A nanobody against a SnoaL-like domain

How can a binder cover greasy side chains when charged ones lie right beside them? This site, on a SnoaL-like domain-containing protein from Actinoplanes, mixes aromatic rings with acidic groups across strands, a loop and a helical surface. Burying a ring is usually favorable, whereas taking water from a carboxylate is costly unless it gains a polar partner.

Target sequence: MPQIPTVENDKETAMATTTIANDFLDTQVRLLQAGDTSALAERYAEDAVFIRFDFEARGRAEIKKMFDGYLTENPEVGDLAGVKITEDLILYQAPERLNGKQYWAVGTLYFENGLVKRQTATFVERS

Starting nanobody: QVQLVESGGGLVQPGGSLRLSCAASGSDISEYAHGWYRQAPGKQRELVAHITSKGFDLYADSVKGRFTISRDNAKNTVYLQMNSLKPEDTAVYYCNESPKLGTISRETLRSGFYSWGQGTQVTVSS

Folding the sequences together gives this model.
């Protein structure tokens, strides 16, 4: 009788990963809405790197400052328009208003040990 | 057309101070993000300091407590105050300007995302 472990959890793992990713993104939005940039930064690894085309933040202190600056643009994040999820990556797209002007917010998050290790983000003008 | 002109570089002894200026024309600096970068011979260009359009500032670990980025909106100029200079600060210093929050538009796709100055040399030696 075979003793080899099976991959019977693939469906459950995929569903759990999707649920965890959606919960993660919901929590990000709630923390942004509360202005709790310290709590946001704690969701990143101590050596995390977050890049935008105009900003490079390395480590939690710089990432907190990046979020502090972002909040001064009065962001209003809409419902996800797209998401693609793997075990350690989230690709997201959501409509977003920044000081009343419309954008697509697009980015990726790479996870290590339950924390964000790498993130990219960009905002694309909507016509 | 945005143009950035750096000035204020020169030769200084260790422990000395310099203030670099980045005069902008063709843009209102209050609407953009700015960075100071440096490149020593044989090294990659590295971020030194950054200021967001709303005035939030960041620094590389190697310069924290010694360098301060600031700006004067009335003069449309970004500054880098450099104190307690060390030989390892020797480099060409560049400023740049980019859209706030790194927003992408047809304009940035057509003409490039960053505007860069030509650089100013800083040399720290006895």
């Amino acid at each position: 009788m075979p003793q080899i472990p099976t991959v019977e959890n693939d469906k459950e793992t995929a569903m759990a990963t999707t649920t965890i990713a959606n919960d993660f993104l919901d929590t990000q939005v709630r923390l942004l809405q509360a202005g709790d940039t310290s709590a946001l930064a704690e969701r990143y690894a101590e050596d995390a790197v977050f890049i935008r085309f105009d900003f490079e933040a390395r480590g939690r202190a710089e990432i907190k400052k990046m979020f502090d600056g972002y909040l001064t643009e009065n962001p209003e994040v809409g419902d996800l328009a797209g998401v693609k999820i793997t075990e350690d990556l989230i690709l997201y797209q959501a409509p977003e208003r920044l000081n009343g002007k419309q954008y697509w917010a697009v980015g990726t998050l790479y996870f290590e040990n339950g924390l964000v290790k790498r993130q990219t983000a960009t905002f694309v003008e909507r016509s | 057309q945005v143009q950035l002109v750096e000035s204020g570089g020169g030769l200084v002894q260790p422990g000395g101070s310099l203030r670099l200026s980045c005069a902008a024309s063709g843009s209102d600096i209050s609407e953009y993000a700015h960075g100071w970068y440096r490149q020593a011979p044989g090294k990659q260009r590295e971020l030194v300091a950054h200021i967001t359009s709303k005035g939030f500032d960041l620094y590389a670990d190697s310069v924290k407590g010694r360098f301060t980025i600031s700006r004067d909106n009335a003069k449309n100029t970004v500054y880098l105050q450099m104190n307690s200079l060390k030989p390892e600060d020797t480099a060409v210093y560049y400023c740049n300007e980019s859209p706030k929050l790194g927003t992408i538009s047809r304009e940035t796709l057509r003409s490039g995302f960053y505007s860069w100055g030509q650089g100013t040399q800083v040399t720290v030696s006895s």

All structures and changes in binding here are predicted, and none is measured. Numbering is sequential along each chain and follows no antibody scheme. Each variant changes the best nanobody so far, called the incumbent, and is compared with it.

What happens with p.Ser98Pro, p.Leu101Met, p.Gly102Ser and p.Ile104Val, all in CDR3?

Result: The variant is predicted to bind far worse, and no reliable complex emerges. In the incumbent, binder Ser98 rests against target Asp54, the backbones of Leu101 and Gly102 hydrogen-bond to that aspartate, and Ile104 pairs with a target strand. Adding proline and removing glycine may distort this loop, but the four effects cannot be separated.

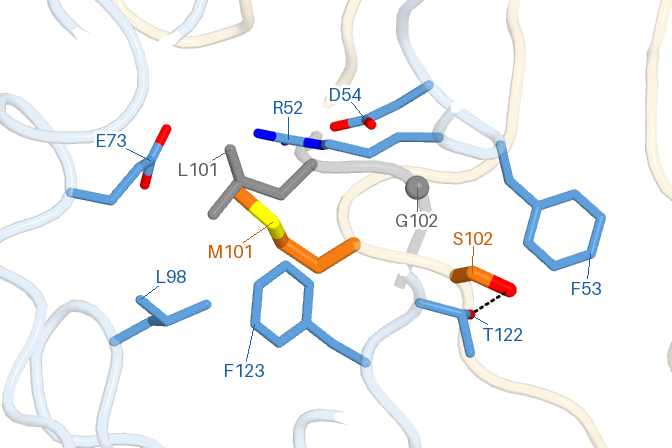
The changes p.Leu101Met and p.Gly102Ser, with old side chains gray, new ones orange, and target residues, including Asp54 and Phe123, blue. These views use one predicted model apiece and draw its polar contacts as dashes; the text counts only contacts that most of the models share.

What does p.His50Tyr do in CDR2?

Result: Predicted binding is about the same, so the incumbent stays. Histidine hydrogen-bonds to the backbone of target Asp54 and lies against target Phe55. Tyrosine also bonds to Asp54 and touches both residues, so one polar ring apparently substitutes for another.

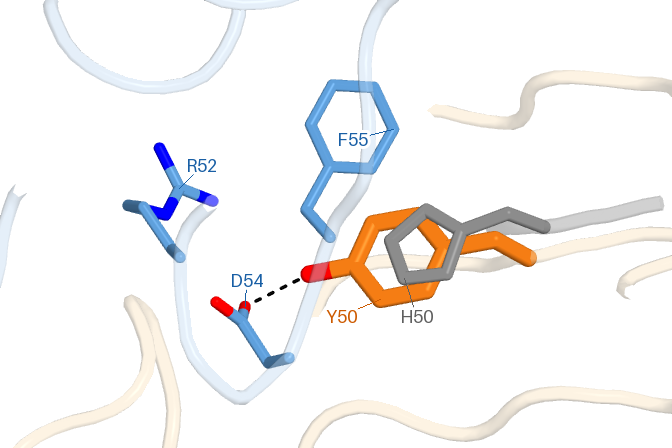
The change p.His50Tyr beside target Arg52, Asp54 and Phe55.

How does p.Leu58Arg in CDR2 fare with p.Gly102Glu, p.Phe113Leu and p.Tyr114Phe in CDR3?

Result: By the model, this variant is far less likely to bind, and its placement is uncertain. Binder Phe113 and Tyr114 normally contact target Phe53, and phenylalanine at 114 lacks the hydroxyl that could bond to its backbone. Glutamate at 102 would also bring negative charge near target Asp54. Either might contribute.

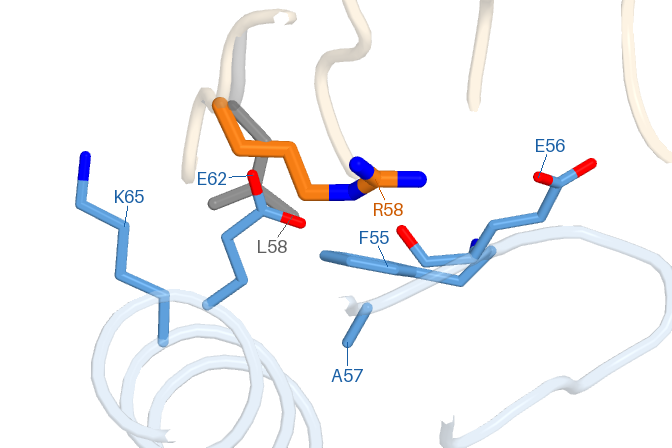
The change p.Leu58Arg, laid onto the incumbent's pose near target Glu56, Glu62 and Lys65.

What follows from p.Pro99Val and p.Lys100Arg in CDR3?

Result: The pair is predicted to bind much worse, with no dependable pose. Binder Pro99 only grazes target Asp54, while Lys100 forms a salt bridge with target Glu73. Arginine keeps the charge, so its different shape or the loss of proline's rigidity may be responsible.

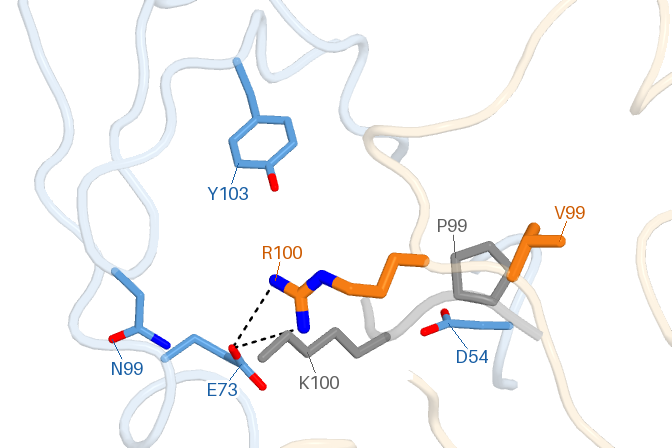
The changes p.Pro99Val and p.Lys100Arg near target Asp54 and Glu73.

What about p.Phe56Tyr in CDR2 with p.Leu101Lys in CDR3?

Result: Binding becomes far less likely, by the model, which cannot settle on a complex. Binder Phe56 lies along target Asp68, Gly69 and Thr72, and binder Leu101 nestles among target Tyr70, Glu73, Leu98 and Phe123. Burying lysine in that largely hydrophobic patch is a plausible cost, though it is not tested alone.

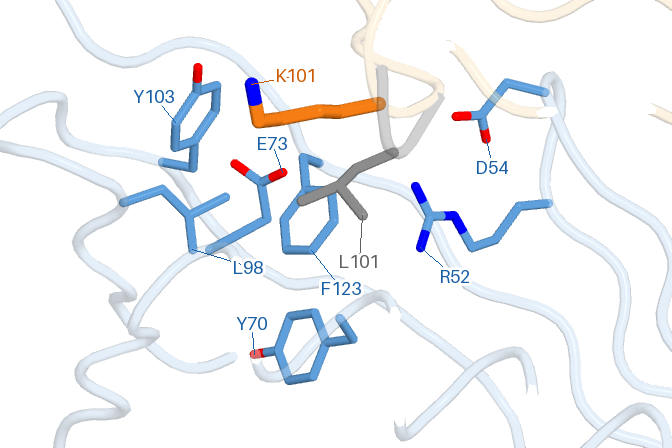
The change p.Leu101Lys among target Tyr70, Glu73, Leu98 and Phe123.

What does p.Gly102Asn do by itself in CDR3?

Result: It is predicted to bind far worse, leaving no trustworthy pose. The incumbent's glycine hydrogen-bonds through its backbone to target Asp54. This single change suggests that the loop has no room for a side chain here, or needs backbone angles that glycine adopts most easily.

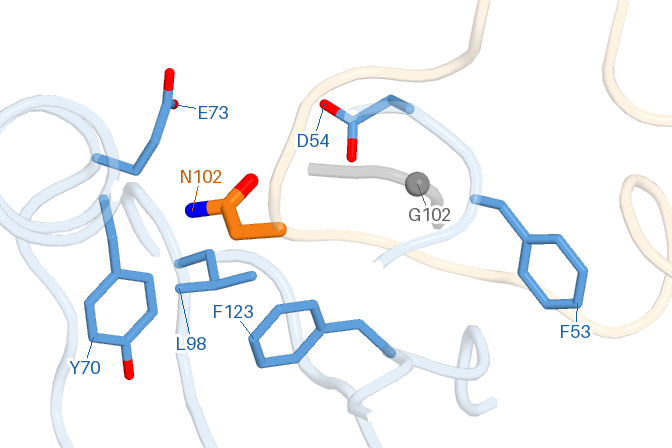
The change p.Gly102Asn, laid onto the incumbent's pose near target Phe53, Asp54 and Phe123.

How does p.Ile29Val in CDR1 compare?

Result: Predicted binding is essentially unchanged, and the incumbent remains. Neither side chain makes lasting contact with the target, which probably explains why trimming a carbon matters little.

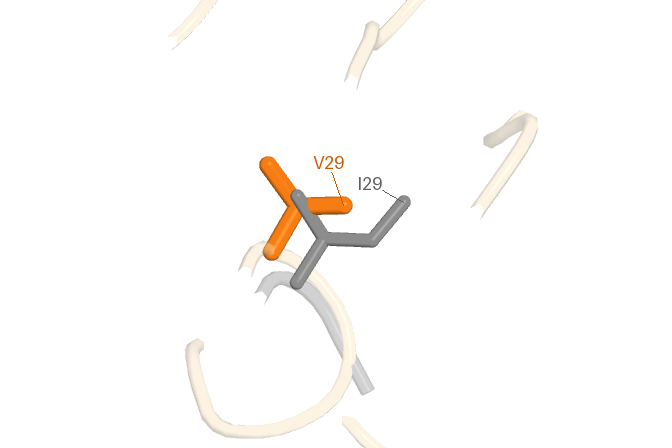
The change p.Ile29Val, with no target residue near enough to draw.

What comes of p.Ser53Tyr in CDR2 with p.Pro99Ser, p.Leu101His and p.Tyr114Trp in CDR3?

Result: The model finds this variant much less likely to bind and cannot place it reliably. Binder Ser53 and Pro99 scarcely reach the target, whereas Leu101 and Tyr114 sit against its aromatic rings. Greater polarity at 101, extra bulk at 53 or 114, or a looser loop could each be the cause.

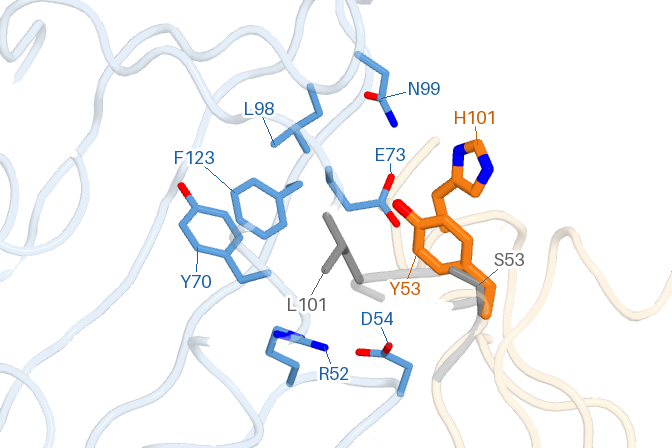
The changes p.Leu101His and p.Ser53Tyr, laid onto the incumbent's pose near target Tyr70, Glu73 and Phe123.

What happens with p.Thr52Trp and p.Phe56Tyr in CDR2 plus p.Leu101Phe and p.Thr103Val in CDR3?

Result: The variant is predicted to bind better and becomes the incumbent. Where threonine only brushed target Phe55, binder Trp52 presses against it and target Met66. Binder Tyr56 keeps the old helical contacts. Phe101 retains the backbone bond to target Asp54 and touches target Glu73, Leu98 and Phe123, though not Tyr70. Binder Val103 stays against target Tyr103 and trades target Phe123 for Glu125. Added hydrophobic burial may outweigh the loss of binder His50's bond to Asp54, but no single change can take the credit.

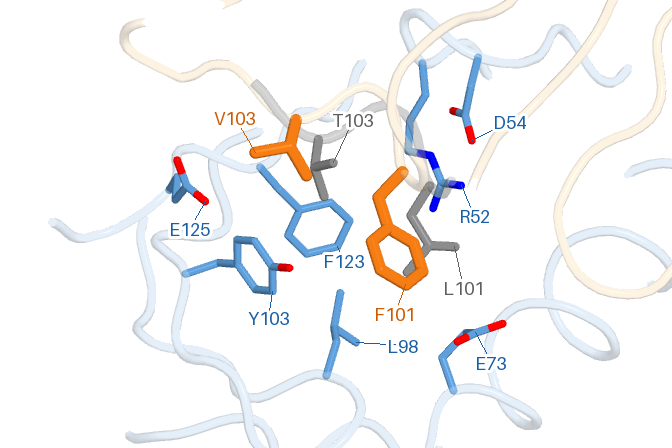
The changes p.Leu101Phe and p.Thr103Val near target Leu98, Tyr103, Phe123 and Glu125.

How do p.Lys100Met and p.Ile104Asn fare in CDR3?

Result: Predicted binding is far worse, without a credible complex. Methionine cannot keep the salt bridge to target Glu73, and asparagine puts a polar amide where isoleucine lay against target Thr122 and Val124. Either loss could matter.

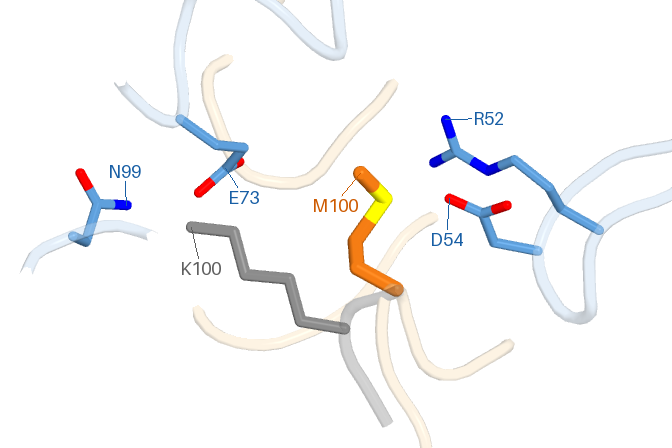
The change p.Lys100Met near target Asp54, Glu73 and Asn99.

What does p.Phe113Met do in CDR3?

Result: This variant is more likely to bind, by the model, and is carried forward. Both side chains lean on target Phe53, so the contacts do not explain the gain. Flexible methionine may simply fit the ring more comfortably.

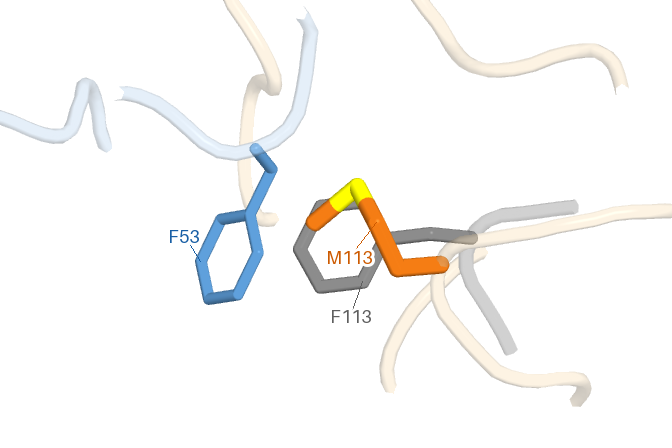
The change p.Phe113Met beside target Phe53.

What about p.His50Trp in CDR2 with p.Gly102Gln in CDR3?

Result: The pair is predicted to bind far worse, and its pose is unresolved. In this incumbent, His50 touches target Phe55 and bonds to the backbone of target Glu56, while Gly102 just skims target Phe53, Asp54, Thr122 and Phe123. Tryptophan may crowd its neighbors, but the outcome also matches every earlier replacement of the glycine.

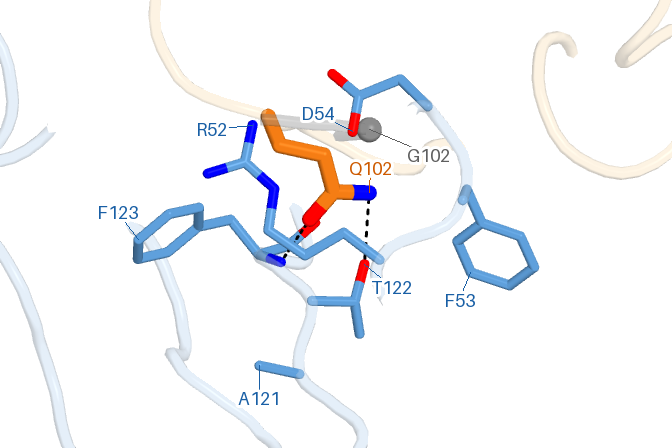
The change p.Gly102Gln among target Phe53, Asp54, Thr122 and Phe123.

What follows from p.Tyr32Lys in CDR1 and p.Leu58Arg in CDR2?

Result: The variant is predicted to bind better, and both changes enter the incumbent. Position 32 has no steady target contact before or after. Binder Leu58 touched target Ala57 and Glu62, whereas arginine forms salt bridges with target Glu56 and Glu62, despite lying against the target's own Arg58. Nearby, binder Trp52 gains a hydrogen bond to target Asp54, while binder His50 and Tyr56 lose some packing. Charge pairing is the likeliest benefit, which suggests that arginine's earlier showing reflected its companions or the different background.

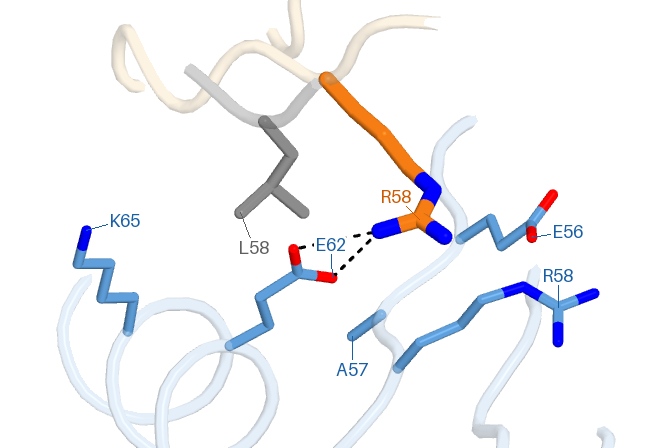
The change p.Leu58Arg near target Glu56, Arg58 and Glu62.

How do p.Phe101Leu and p.Tyr114Gly in CDR3 compare?

Result: By the model, binding is far less likely. Leucine keeps the backbone bond to target Asp54 but loses touch with target Leu98 and Tyr103. Glycine gives up both packing and hydrogen bonding with target Phe53, and binder Lys54 loses its salt bridge to target Glu73. Since leucine served in the starting design, removing tyrosine is plausibly the larger cost.

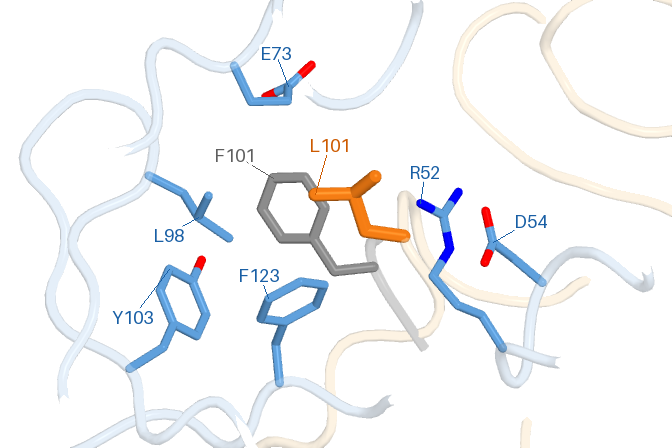
The change p.Phe101Leu among target Glu73, Leu98, Tyr103 and Phe123.

What comes of p.Lys54His in CDR2 with p.Ile104Trp in CDR3?

Result: This variant is predicted to bind worse and is set aside. Histidine replaces lysine's salt bridge to target Glu73 with a hydrogen bond. Tryptophan preserves isoleucine's contacts with target Phe53 and Val124 and its backbone pairing with target Phe123 and Glu125. The lost charge is the more visible explanation, although bulk at 104 may contribute.

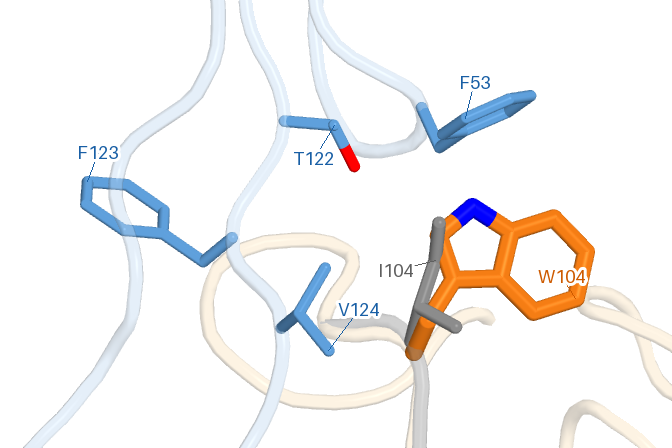
The change p.Ile104Trp near target Phe53, Thr122, Phe123 and Val124.

The best design carries p.Tyr32Lys, p.Thr52Trp, p.Phe56Tyr, p.Leu58Arg, p.Leu101Phe, p.Thr103Val and p.Phe113Met, and is predicted to bind far better than the start, with a confidently modelled interface.

Final nanobody: QVQLVESGGGLVQPGGSLRLSCAASGSDISEKAHGWYRQAPGKQRELVAHIWSKGYDRYADSVKGRFTISRDNAKNTVYLQMNSLKPEDTAVYYCNESPKFGVISRETLRSGMYSWGQGTQVTVSS

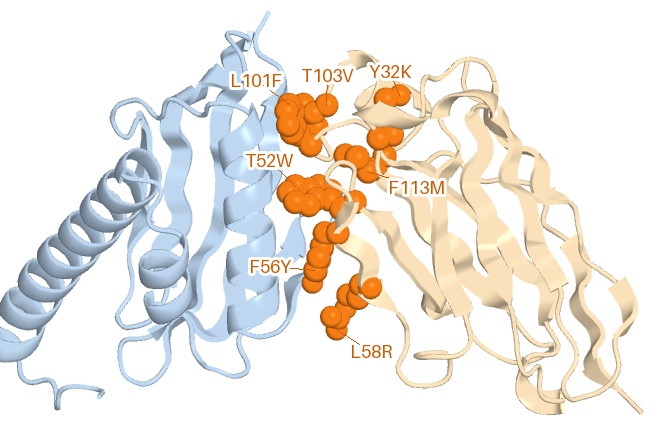
The whole final complex, with the target pale blue, the binder pale orange and side chains that differ from the start as orange spheres.

The predictions favor a CDR3 that combines backbone hydrogen bonds with hydrophobic packing: phenylalanine at 101 against target Leu98, Tyr103 and Phe123, valine at 103 and isoleucine at 104 along the target strand, and methionine at 113 and tyrosine at 114 on target Phe53. In CDR2, they favor tryptophan at 52, covering target Phe55 and Met66 while bonding to Asp54. Positive side chains suit the surrounding acids, with binder Lys54 and Lys100 meeting target Glu73, and binder Arg58 meeting target Glu56 and Glu62.

The clearest thing to avoid is replacing binder Gly102. On the weaker evidence of combined changes, the predictions also disfavor replacing binder Pro99, putting polar side chains at 101 or 104, stripping the tyrosine from 114, and giving up the salt bridges to target Glu73.